Scientist: Which surface does this nanobody cover on FeoA, the Fe2+ transport protein from the Terrabacteria group?

The target is MTLDQLPRASSAVVIALDSAGAERLRLMDLGILPGTEVRADLTSPLGDPTAYLVRGSLIVLRRTQARAIHVELAAT

The starting binder is ELQLVESGGGLVQAGGSLTVSCAASGSIASIDLMGWSRQAPGKERELVAEIWDDGEADYADTVKGRFTISRDNAKNTLYLQMNSLKPEDTAMYYCAAGRVGTPSPSFFFYWGQGTQVTVSG

This is the structural model for those sequences.
Amino acid sequence: MTLDQLPRASSAVVIALDSAGAERLRLMDLGILPGTEVRADLTSPLGDPTAYLVRGSLIVLRRTQARAIHVELAAT
Amino acid sequence: ELQLVESGGGLVQAGGSLTVSCAASGSIASIDLMGWSRQAPGKERELVAEIWDDGEADYADTVKGRFTISRDNAKNTLYLQMNSLKPEDTAMYYCAAGRVGTPSPSFFFYWGQGTQVTVSG
């Protein structure tokens, strides 16, 4: 599944990034790497963007950015 | 630091139209997201419209079909065209700007001081 599909308050583990170039490097610098746990925190009232908790920081991503991040739901 | 100054507010009759503007002190070409929020007396601030750097826009259900947001990156100006105005649209209207792909406790970093829109009817 992709990160934009992660329900609020749910956690997942990053599997892969489809983004390229500077955007890919930027996401990796923010800690969005294969193996990293992410949690969907809060979405804007208008439905985009969404804040994700990554390694203790809130990272705001647009839906199109989140769609480029493949994740797997964390075991409960 | 980006500064935002709203203008164009005023008194308008119900069913009327009004455009509010937001002038930025610098380039908005690198600003991912801009928007309009409003706050009526005794109420919480409500985000009513947002527009992305690629021109994609979204609206709150309360204004959808009546309000149109636009941005002119060449003039560093954000607009909100308000049609079919209702008394419940009376509020202070605030311009806002933000970025994505950064650590942030909020979606918007920059705010204007507001322009008053009063709808009588």

Colleague: It covers a patch of strands, loops and helices where hydrophobic and charged residues mix. The structures and outcomes here are all computed predictions, not measurements. Numbering runs sequentially along each chain, without an antibody scheme, and each candidate is compared with its parent, the best design so far.

Scientist: Would the binder bind better or worse after Asp53→Tyr and Phe107→Ile?

Colleague: Neither, predicted binding is similar, so the parent stays. In CDR2, position 53 gives up a salt bridge to target Arg62. In CDR3, isoleucine keeps phenylalanine's contacts with target Pro49 and Val60 but misses Leu42, Thr50 and Ala51. New contacts elsewhere may compensate.

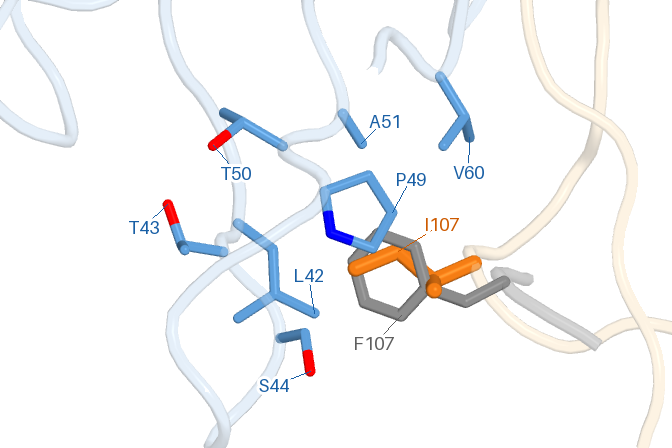
Phe107→Ile, with the old side chain gray, the new one orange, and target residues including Pro49 and Val60 blue. Dashes in these pictures mark polar contacts in a single prediction; some don't hold up in repeat predictions, and the text doesn't count them.

Scientist: True or false: Phe107→Asp makes it a weaker binder.

Colleague: True, it is predicted to be far weaker, with no reliable placement on the target. It probably suffers from putting a charge where the ring covers the target's nonpolar Leu42, Pro49 and Val60.

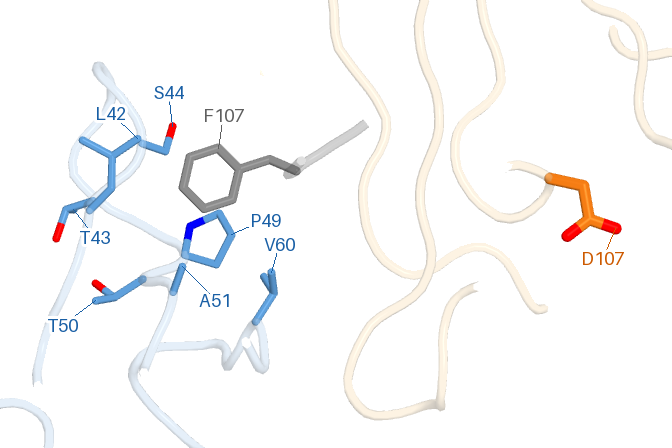
Phe107→Asp overlaid on the parent's pose, near target Leu42, Pro49 and Val60.

Scientist: With Pro103→Trp and Phe107→Thr, would it lose grip?

Colleague: Yes, its predicted grip loosens greatly, and its position is uncertain. The parent's Pro103 rests against target Leu30 and Ile59. Tryptophan might crowd them, or threonine might cover too little of phenylalanine's patch.

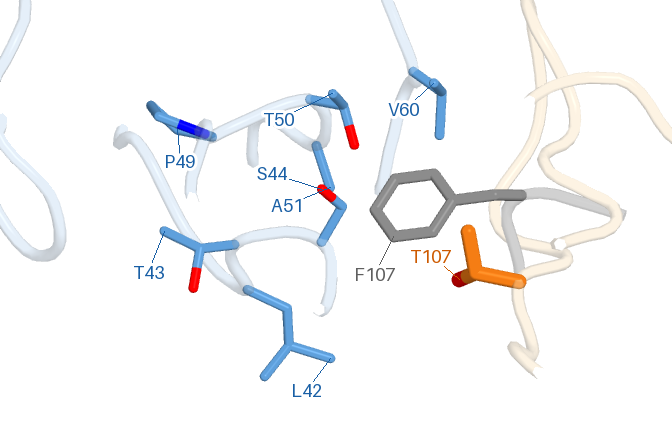
Phe107→Thr beside target Pro49, Ala51 and Val60.

Scientist: True or false: with Asp54→Tyr and Phe107→Gln, it no longer binds as well as the parent.

Colleague: True, modelled binding is much poorer, with no dependable arrangement. The edits remove an acid paired with target Arg62 and make position 107 polar, and either could contribute.

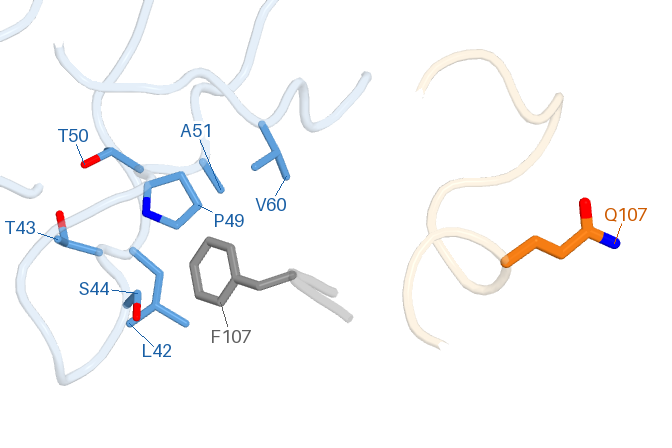
Phe107→Gln overlaid on the parent's pose, near target Ser44, Pro49 and Val60.

Scientist: Do Gly101→Val and Thr102→Ile help or hurt?

Colleague: Neither, by prediction, so they are dropped. These CDR3 residues now lie against the target strand from Leu58 to Val60, but glycine's backbone hydrogen bonds to target Arg26 and Val60 disappear. Gains and losses plausibly cancel.

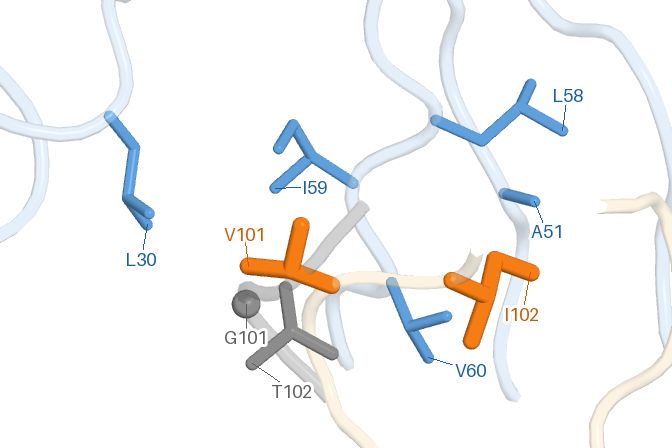
Gly101→Val and Thr102→Ile near target Leu58, Ile59 and Val60, with the parent overlaid on the new pose.

Scientist: Would binding be better or worse after Glu56→Asp and Gly101→Gln?

Colleague: Worse, the prediction says. Shortening Glu56 might strain its salt bridge to target Arg62, but without a trustworthy structure, contacts cannot explain the result.

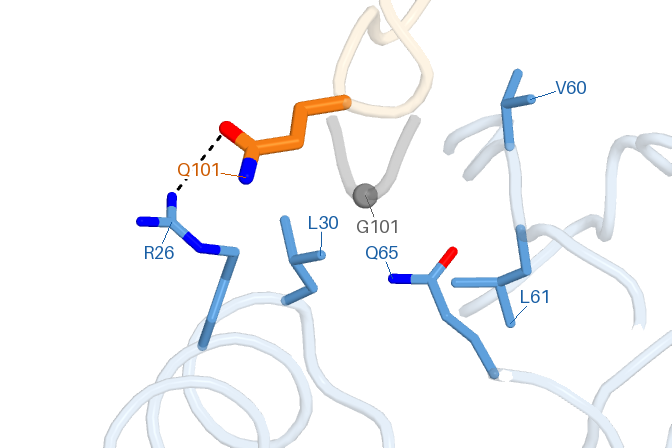
Gly101→Gln near target Arg26, Val60 and Gln65.

Scientist: True or false: Trp52→Glu weakens the binder.

Colleague: True, expected binding is far weaker, and no clear placement emerges. This CDR2 tryptophan lies across target Asp48, Pro49 and Arg62. Glutamate lacks that broad face and may repel Asp48.

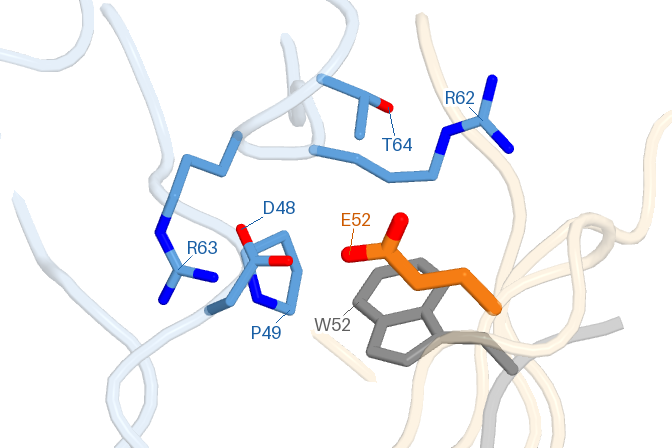
Trp52→Glu with target Asp48, Pro49 and Arg62.

Scientist: Would a candidate with Trp52→Phe and Gly101→Asp lose grip?

Colleague: No, its computed grip is about the same, and the parent stays. Phenylalanine keeps tryptophan's partners, suggesting a smaller ring can serve. Asp101 adds a salt bridge to target Arg26 and a hydrogen bond to Gln65, perhaps offset by the cost of pulling a charge out of water.

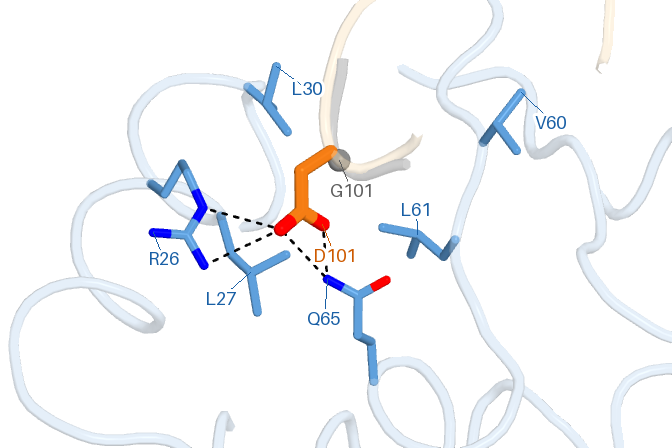
Gly101→Asp with target Arg26, Val60 and Gln65.

Scientist: True or false: with Gly101→Met, binding falls short of the parent's.

Colleague: False; it is predicted to bind better and becomes the parent. Methionine keeps glycine's backbone hydrogen bonds and adds packing against the target's helical Glu23, Arg26, Leu27 and Gln65. Its flexible, nonpolar side chain seems to fill spare room without disturbing the backbone.

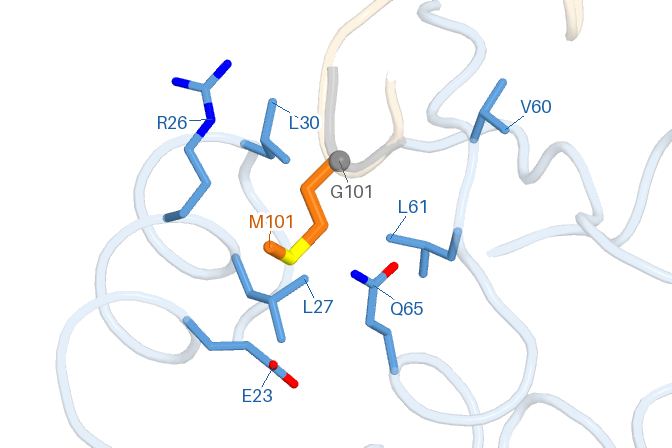
Gly101→Met with target Glu23, Arg26, Leu27 and Gln65.

Scientist: Do Asp58→Tyr and Tyr59→Glu help or hurt?

Colleague: Neither, as modelled, so they are not kept. In CDR2, position 58 meets target Leu46 with either side chain, while position 59 only grazes it.

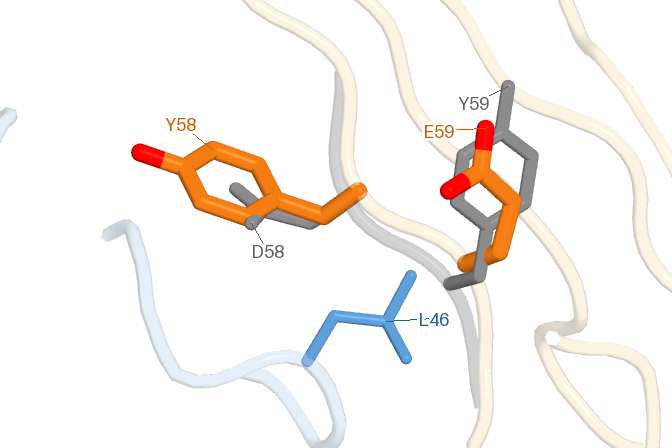
Asp58→Tyr and Tyr59→Glu beside target Leu46.

Scientist: Would it bind better or worse after Asp53→Thr and Ser104→Met?

Colleague: Neither, expected binding is similar, and the parent stays. Position 53 loses its bridge to target Arg62, possibly cushioned by the binder's neighboring acids. Position 104 in CDR3 bonds to target Leu58 backbone to backbone, which methionine preserves.

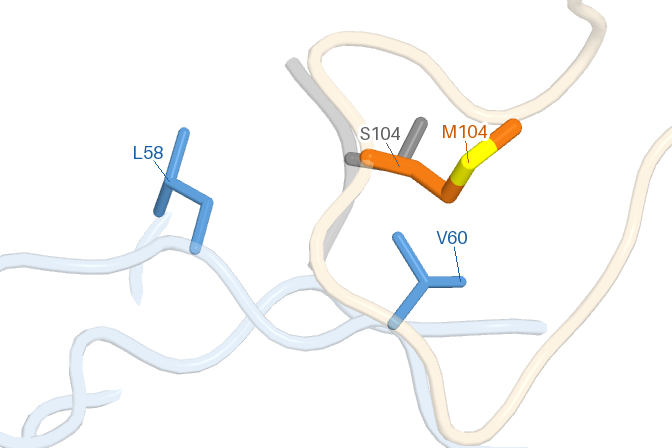
Ser104→Met with target Leu58 and Val60.

Scientist: True or false: Ala57→Thr with Met101→Leu makes a weaker binder.

Colleague: False; predicted binding hardly shifts, and the parent remains. Leucine misses target Glu23 but retains the backbone bonds and the packing against Arg26, Leu27 and Gln65. Binder position 57 makes no lasting contact either way.

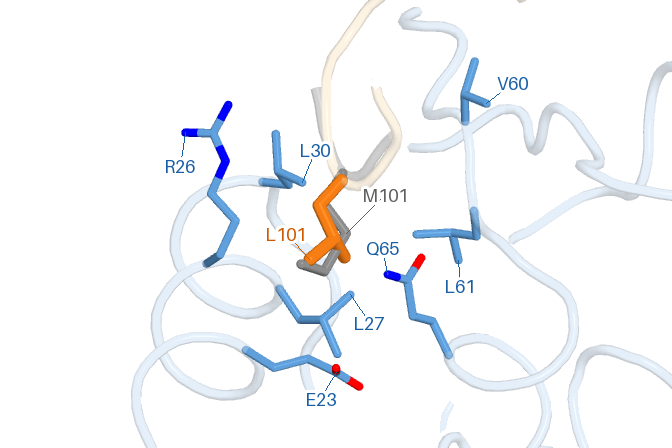
Met101→Leu with target Glu23, Arg26, Leu27 and Gln65.

Scientist: With Glu50→Gln and Phe107→Pro, would its grip loosen?

Colleague: No, its modelled grip tightens, and both edits carry forward. Gln50 in CDR2 still touches target Leu46, adds a hydrogen bond to the backbone of Asp48, and removes a negative charge near that acid. Proline keeps only target Pro49 and Val60 from phenylalanine's patch, though it may stiffen the loop. Neither edit can take the credit alone.

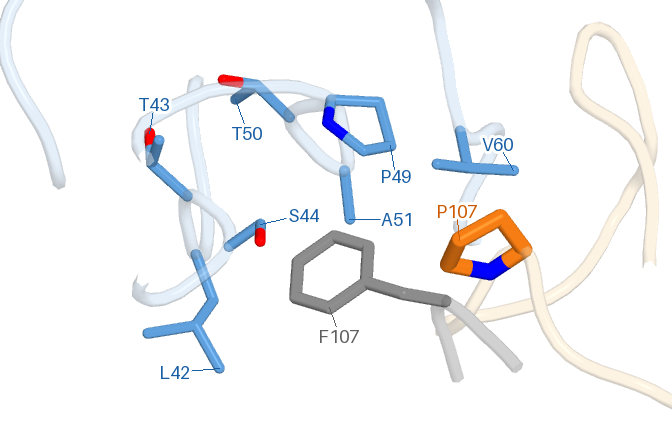
Phe107→Pro with target Leu42, Pro49 and Val60.

Scientist: True or false: with Trp52→Asp and Asp58→Ile, it no longer matches the parent.

Colleague: True, it is predicted to bind far less well. Ile58 still meets target Leu46. Asp52 gains a salt bridge to target Arg62 but abandons Asp48 and Pro49, so lost ring packing is the likelier cause.

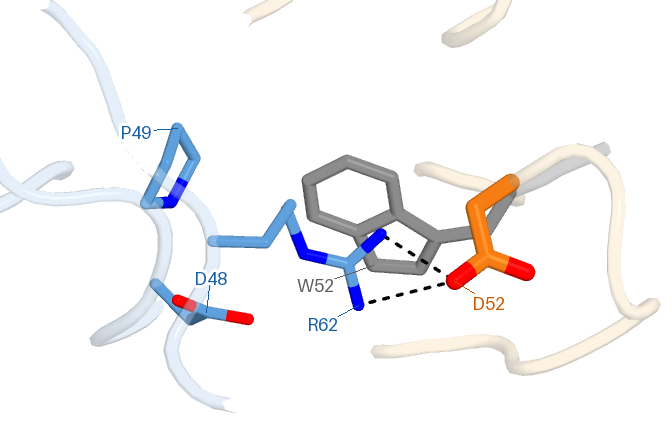
Trp52→Asp with target Asp48, Pro49 and Arg62.

Scientist: Do Arg99→Tyr and Ser104→Gly help or hurt?

Colleague: They help predicted binding, and both are kept. Arg99 in CDR3 sits near target Arg26, so tyrosine may relieve repulsion despite making no stable contact itself. Gly104 retains the backbone bond to target Leu58, while binder Asp53 and Pro103 regain contacts missing in the parent, with target Arg62 and Ile59 respectively. Each edit's share is unknown.

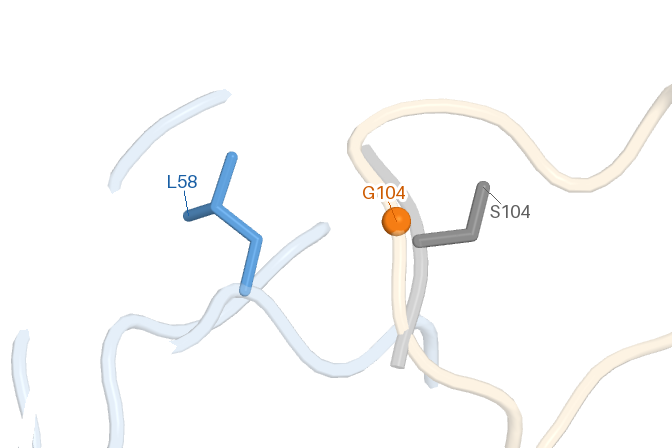
Ser104→Gly beside target Leu58.

Scientist: Would it bind better or worse after Trp52→Asp and Thr102→Leu?

Colleague: Far worse, by prediction. Asp52 again trades packing against target Asp48 and Pro49 for a bridge to Arg62, and binder Glu56 loses its own bridge. Leu102 also lacks threonine's backbone bond to target Val60, so both edits may matter.

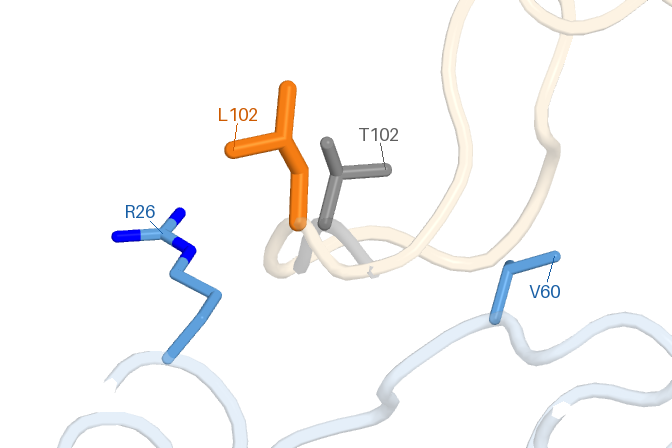
Thr102→Leu with target Arg26 and Val60.

Scientist: Which design comes out best overall?

Colleague: The one carrying Glu50→Gln, Arg99→Tyr, Gly101→Met, Ser104→Gly and Phe107→Pro. It is predicted to bind far better than the start, with a confidently modelled interface.

Its sequence is ELQLVESGGGLVQAGGSLTVSCAASGSIASIDLMGWSRQAPGKERELVAQIWDDGEADYADTVKGRFTISRDNAKNTLYLQMNSLKPEDTAMYYCAAGYVMTPGPSPFFYWGQGTQVTVSG

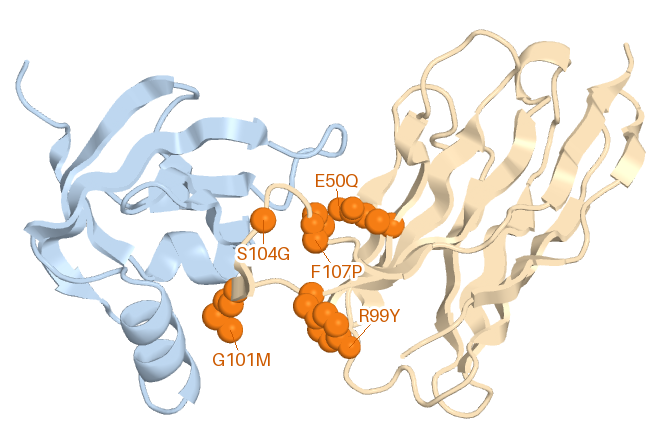
The final complex, with the target pale blue, the binder pale orange, and side chains that differ from the start as orange spheres.

Scientist: So what does this target want from a binder?

Colleague: The predictions favor a CDR3 whose backbone pairs with target Leu58 and Val60, with methionine or leucine at binder position 101 reaching the helices. They favor an aromatic ring at 52 against target Asp48, Pro49 and Arg62, and a nonpolar residue at 107 over target Pro49 and Val60. Binder acids at 53, 54 and 56 pair with target Arg62, though the one at 53 appears dispensable. Glutamine at 50, an uncharged residue at 99 and glycine at 104 are favored too, on the evidence of paired edits only.

The predictions argue against an acid at 52, even one that gains a salt bridge, and against an acid, or probably any polar side chain, at 107.